Substitutions in a minibinder against avidin

The binder covered a surface of avidin from Cypriniformes made up of a strand, a short helical segment bearing a tryptophan, and neighboring loops with two phenylalanines. The 91-residue minibinder met this surface with its first and second helices.

Target sequence: MEKGKGVNVTGKWTNELGSVMTLKENKKHQISGTYKNEAEFKFSNKKESDGPGESADLVGYTNTHLSKDKILTTTITFCMAWKDEGSCSAFSGQIFQDDKGADVMKTTWLLHSPVESQTHNWEATRVGENTFHRIKE

Starting binder sequence: DRERQRRLIVALDDLRDRIIALYRSLEKRLAEVPDDSDDARRRRAAMTTAQSLHHALNVSTAAVFSDPSDGVLDAAEELVATTIDFIEANR

All structures, and all gains or losses in binding, were computed rather than measured. Each variant was built on the working design, the best so far, and compared with it.

1. V10E+A62M changed Val10 in helix 1, which grazed target Lys42, and Ala62 in helix 2, which lightly touched target Val127, Gly128 and Glu129. The variant was predicted to bind more weakly and was dropped. No reliable pose emerged, so contacts could not explain the loss.

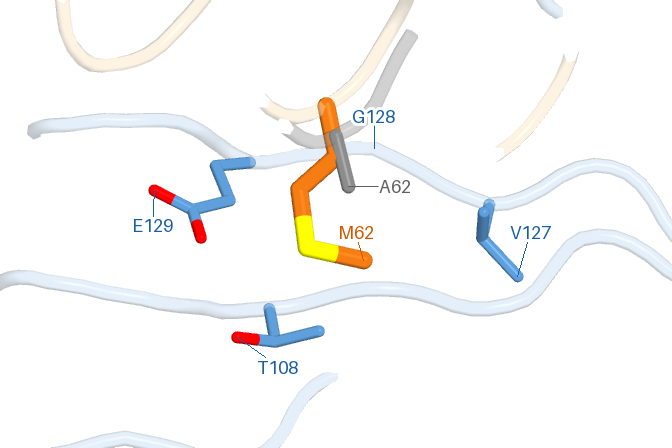
A62M is shown with the old side chain in gray, the new one in orange, and target Thr108, Val127, Gly128 and Glu129 in blue. These views use one predicted model apiece and draw its polar contacts as dashes; the text goes by what most predictions agree on, which may be fewer bonds.

2. V10E alone replaced the valine beside target Lys42. It was computed to be unfavorable, and the starting design stayed. The binder again could not be placed with confidence; a charged group may have been a poor replacement for a small hydrophobic one in this background.

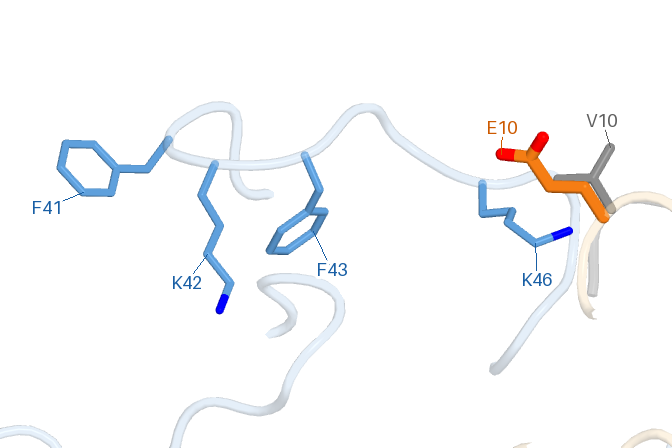
V10E is shown with target Phe41, Lys42, Phe43 and Lys46.

3. H54F replaced a helix 2 histidine that rested against target Trp122 and Glu123. The variant was predicted to bind more tightly and became the working design. Phe54 kept both partners, and its nonpolar ring probably suited the tryptophan better. Elsewhere, binder Asn58 gained a hydrogen bond to the backbone of target Val127 and binder Ala62 settled against target Glu129, while binder Ile20 lost its packing with the tryptophan.

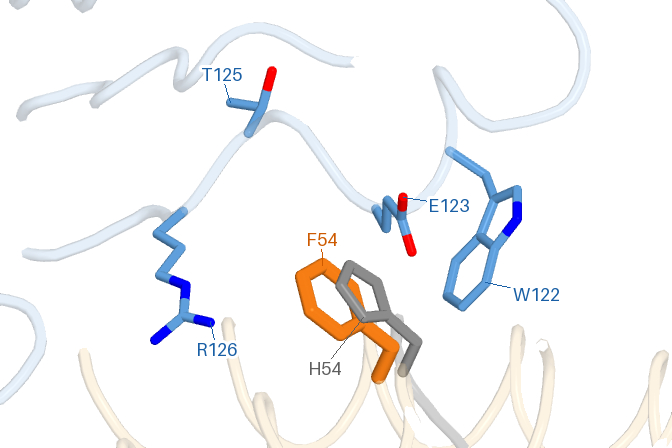
H54F is shown with target Trp122, Glu123, Thr125 and Arg126.

4. V10E was made in the new working design, where Val10 lay against target Phe43. Weaker binding was predicted, and valine was retained. Glu10 only brushed target Ser44 and Asn45, suggesting that a hydrophobic contact useful to this design had gone unreplaced.

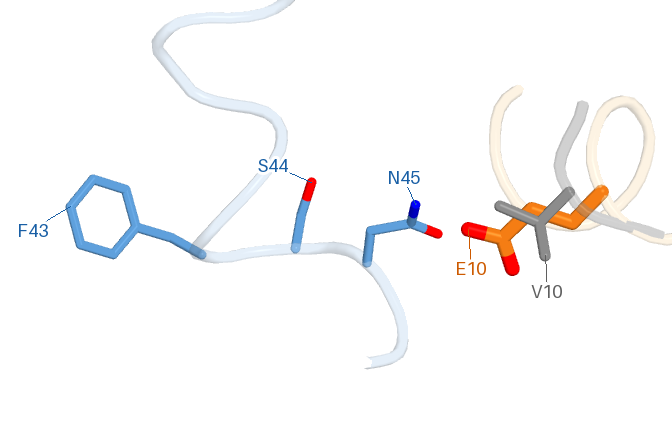
V10E is shown with target Phe43, Ser44 and Asn45.

5. D13A+E27W altered two helix 1 acids: Asp13, salt-bridged to target Arg126, and Glu27, which lay against target His120 and hydrogen-bonded to it. The pair was computed to be unfavorable and was discarded. Losing these polar interactions was a plausible cause, but there was no dependable pose to confirm it.

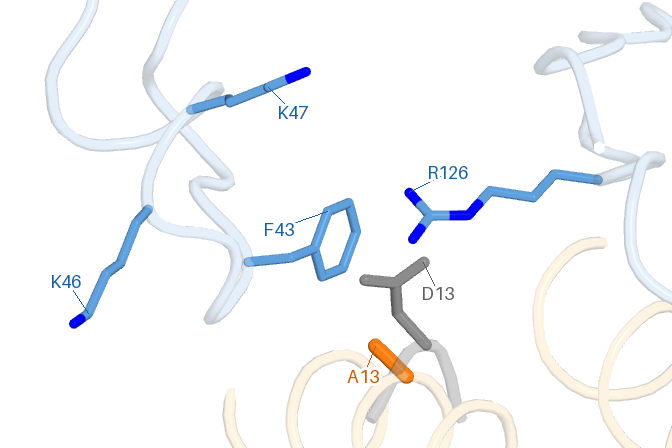
D13A is shown with target Phe43, Lys46, Lys47 and Arg126.

6. R16M+F65W replaced Arg16 in helix 1, pressed against the like-charged target Arg126, and Phe65 in helix 2, which contacted target Glu16, Leu17 and Glu129. The variant was predicted to bind more tightly and was carried forward. Met16 still touched Arg126, and Trp65 lay against target Phe43, Gly128 and Glu129. Binder Phe54 also reached Arg126, while binder Ala62 loosened from the target strand. Relief of charge repulsion, the larger ring, or both may have helped.

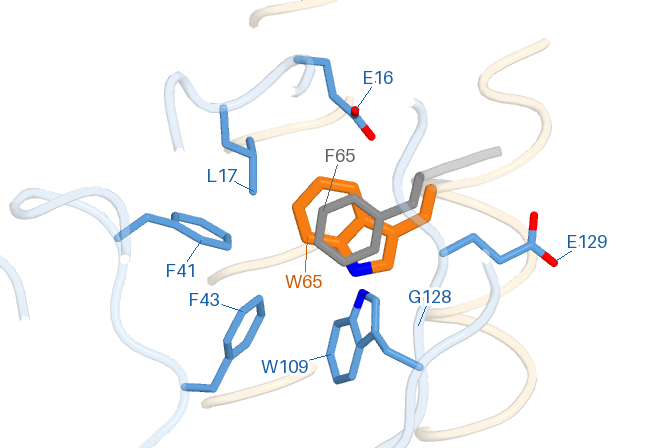
F65W is shown with target Glu16, Leu17, Phe43, Gly128 and Glu129.

7. D17S+Q51L changed Asp17 in helix 1, which formed a salt bridge with target Arg126 and a hydrogen bond with target Asn45, and Gln51 in helix 2, which leaned on target Trp122. The combination was computed to be unfavorable and was not kept. Leu51 still met the tryptophan, but Ser17 offered only a hydrogen bond to Arg126, and binder Glu27 and Phe54 lost some packing. The missing charge pair was a likely, though not isolated, cause.

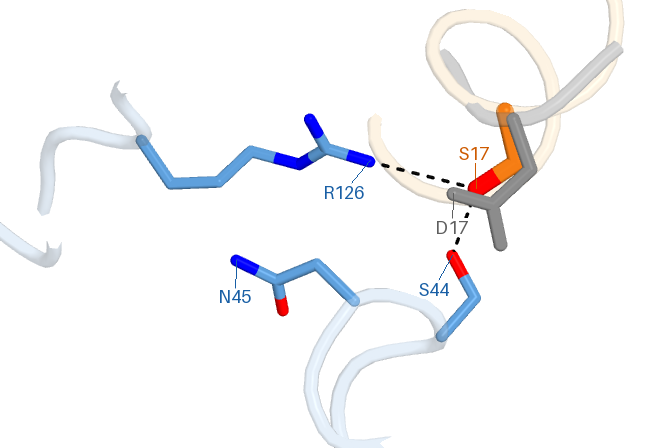
D17S is shown with target Ser44, Asn45 and Arg126.

8. I19Y+Y23N+W65N involved Ile19 and Tyr23 of helix 1, respectively in faint and firm contact with target Trp122, and Trp65, which covered target Phe43, Gly128 and Glu129. The variant was predicted to bind far more weakly and was rejected. Tyr19 remained marginal, Asn23 still touched Trp122, and Asn65 hydrogen-bonded to the backbone of Glu129. Two small amides probably could not make up for the surface that the aromatic rings had buried.

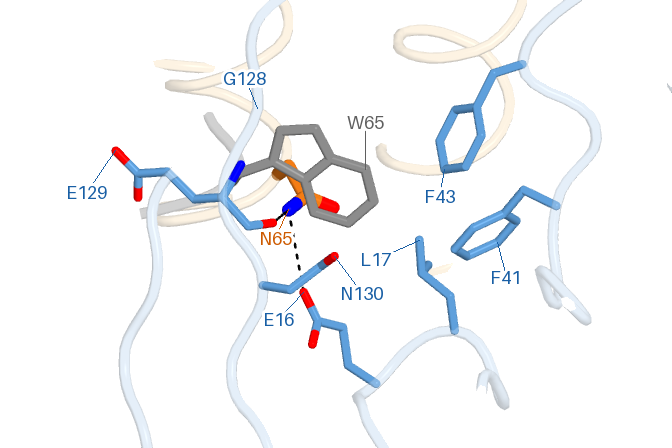
W65N is shown with target Phe41, Phe43, Gly128 and Glu129.

9. I20K+Y23H replaced two helix 1 residues lying against target Trp122, with Ile20 also touching target Glu123. Binding was predicted to weaken, so the working design stood. His23 stayed on the tryptophan, whereas Lys20 left it, formed a salt bridge with Glu123 and came close to target Arg126. Repulsion from that arginine and reduced packing, here and elsewhere, may have outweighed the new bridge.

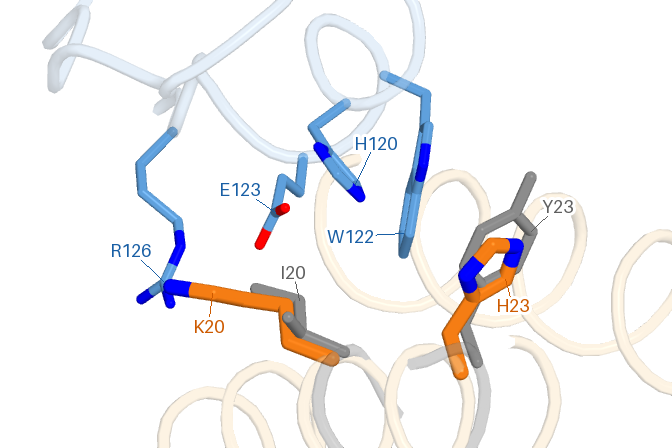
I20K+Y23H is shown with target His120, Trp122, Glu123 and Arg126.

10. R7A+A62M changed Arg7 in helix 1, which had no lasting target contact, and Ala62, which skimmed target Val127 and Glu129. The pair was computed to be favorable and was adopted. Ala7 made no stable contact either, while Met62 extended across target Thr108, Val127 and Glu129, although binder Trp65 lost its packing on that strand. The methionine probably filled space that alanine left open. A62M had also been in variant 1, but alongside V10E, which was unfavorable by itself in that design.

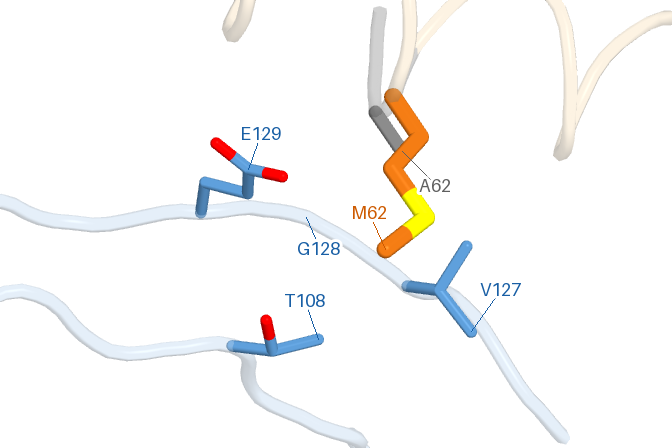
A62M is shown with target Thr108, Val127, Gly128 and Glu129.

11. I9V+D35G+T61R altered Ile9 in helix 1, which rested on target Phe43; Asp35, a loop residue without a steady target partner; and Thr61 in helix 2, which grazed target Val127. Tighter binding was predicted, and all three were kept. Val9 touched both target Phe41 and Phe43. Arg61 hydrogen-bonded to the backbone of Val127 and lay along target Arg126 despite their shared charge. Binder Trp65 gained packing and a hydrogen bond with target Glu16, and binder Met62 reached target Gly128. The broader contact may explain the gain, but no single substitution could be credited.

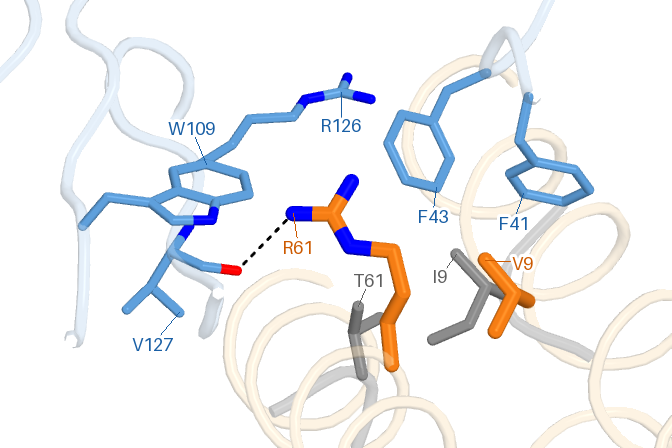
I9V and T61R are shown with target Phe41, Phe43, Arg126 and Val127.

12. R6N+V9Y replaced Arg6 in helix 1, by then without a stable contact, and Val9, which sat against target Phe41 and Phe43. Predicted binding was essentially unchanged, and the variant was not adopted. Asn6 touched Phe43 and hydrogen-bonded to the target backbone there and at Ser44, while Tyr9 kept only Phe43. Gains and losses on this loop may have canceled.

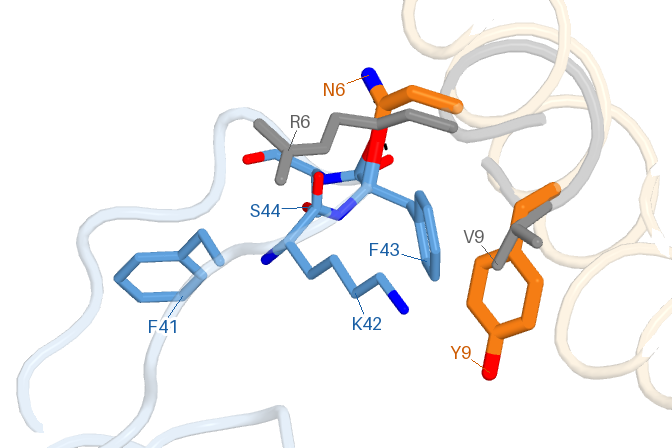
R6N+V9Y is shown with target Phe41, Lys42, Phe43 and Ser44.

13. A50I enlarged a helix 2 alanine that had no persistent target contact. It was computed to be neutral and was left out. Ile50 reached target Trp122, but that ring was perhaps already well enough covered.

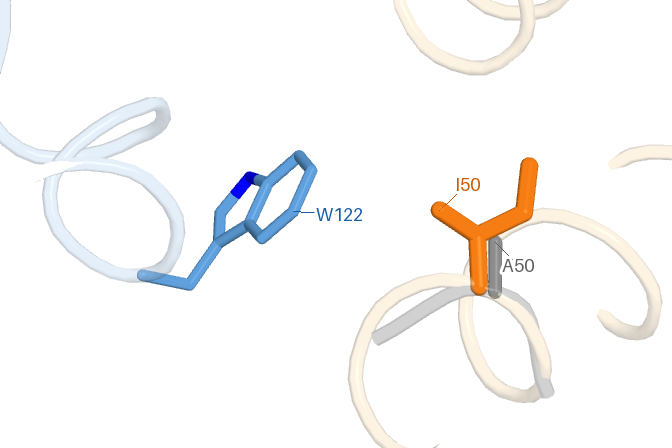
A50I is shown with target Trp122.

14. D13N+Y23E+R24K changed three helix 1 residues: Asp13, paired with target Arg126; Tyr23, against target Trp122; and Arg24, which bridged target Glu116 and Glu123 and touched target His120. The variant was predicted to bind more weakly and was set aside. Asn13 made only glancing contacts, Glu23 put a charge against the tryptophan, and Lys24 kept only the bridge to Glu123. Any of these could have contributed.

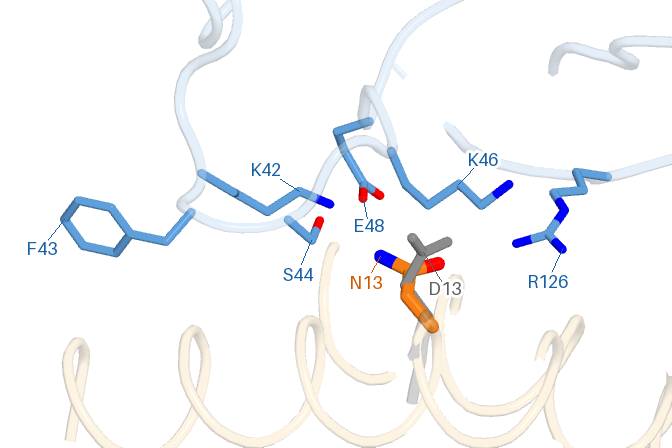
D13N is shown with target Lys46, Glu48 and Arg126.

15. V10E+E32D replaced Val10, now against target Phe41, and Glu32, a helix 1 residue with no regular target partner. Predicted binding stayed about the same, as did the working design's sequence, since neither substitution was kept. Neither new residue held a contact, though binder Arg24 gained a hydrogen bond to target His120. The cost of Glu10 apparently depended on context, perhaps because binder Val9 now covered both target phenylalanines.

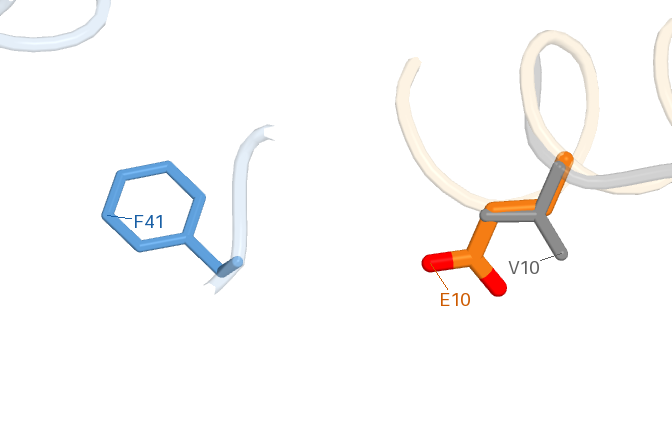
V10E is shown with target Phe41.

16. E27Q+F54V changed Glu27, hydrogen-bonded to target His120, and Phe54, seated on target Trp122 and Glu123. The pair was computed to be strongly unfavorable and was rejected. Gln27 scarcely reached His120, Val54 kept only Trp122, and binder Met62 lost target Val127. The missing ring and hydrogen bond may both have mattered.

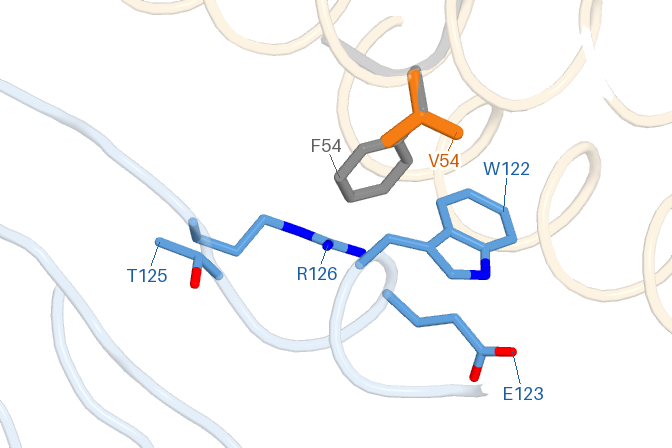
F54V is shown with target Trp122, Glu123, Thr125 and Arg126.

17. R6M+F54D replaced Arg6, which lacked a steady contact, and the same phenylalanine on target Trp122 and Glu123. The variant was predicted to bind more weakly and was dropped. Met6 found no partner, and Asp54 touched only the tryptophan. A short acid probably fitted poorly beside an aromatic ring and a glutamate.

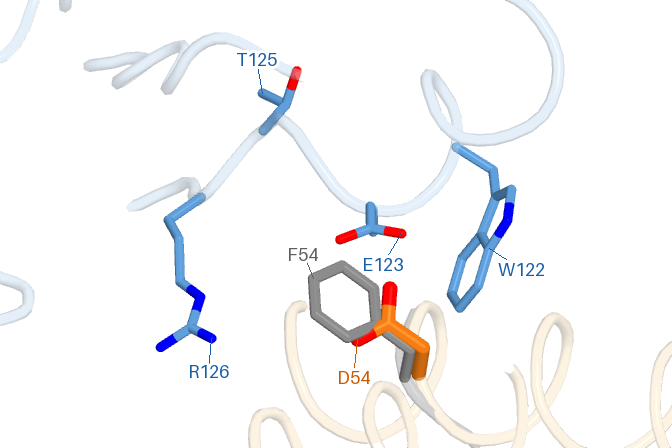
F54D is shown with target Trp122, Glu123, Thr125 and Arg126.

The best design overall was variant 11, which carried R7A+I9V+R16M+D35G+H54F+T61R+A62M+F65W. It was predicted to bind far more tightly than the starting design, and its interface was modelled with confidence.

Final binder sequence: DRERQRALVVALDDLMDRIIALYRSLEKRLAEVPGDSDDARRRRAAMTTAQSLFHALNVSRMAVWSDPSDGVLDAAEELVATTIDFIEANR

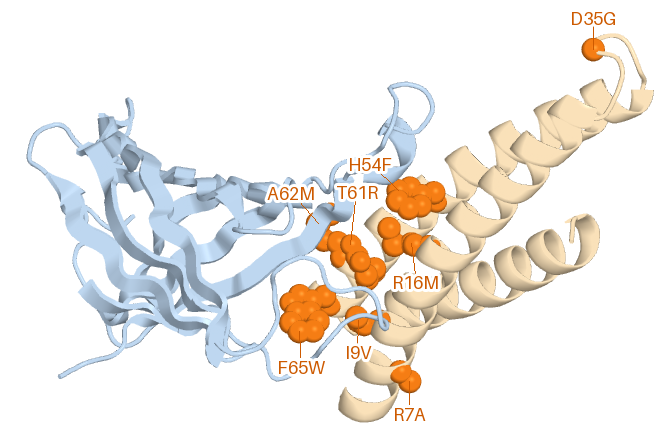
The final complex is shown with the target in pale blue, the binder in pale orange, and side chains that differ from the start as orange spheres.

The predictions favored a binder that surrounded target Trp122 with hydrophobic and aromatic side chains: Ile20, Tyr23 and especially Phe54, the only gain isolated by a single substitution. They also favored keeping binder Asp13 and Asp17 paired with target Arg126, with neutral Met16 alongside, binder Arg24 bridging target Glu116 and Glu123, and binder Glu27 bonded to target His120. Along the target strand from Thr125 to Glu129, the preferred binder combined backbone hydrogen bonds from Asn58 and Arg61 with the bulk of Met62 and Trp65, while its valines at 9 and 10 met the phenylalanine loop. Most of these preferences were inferred from combined substitutions. The predictions went against variants that put smaller or more polar residues at binder positions 23, 54 or 65, placed lysine at 20, or removed salt bridges, and extra contacts from positions 6 and 50 brought no net gain.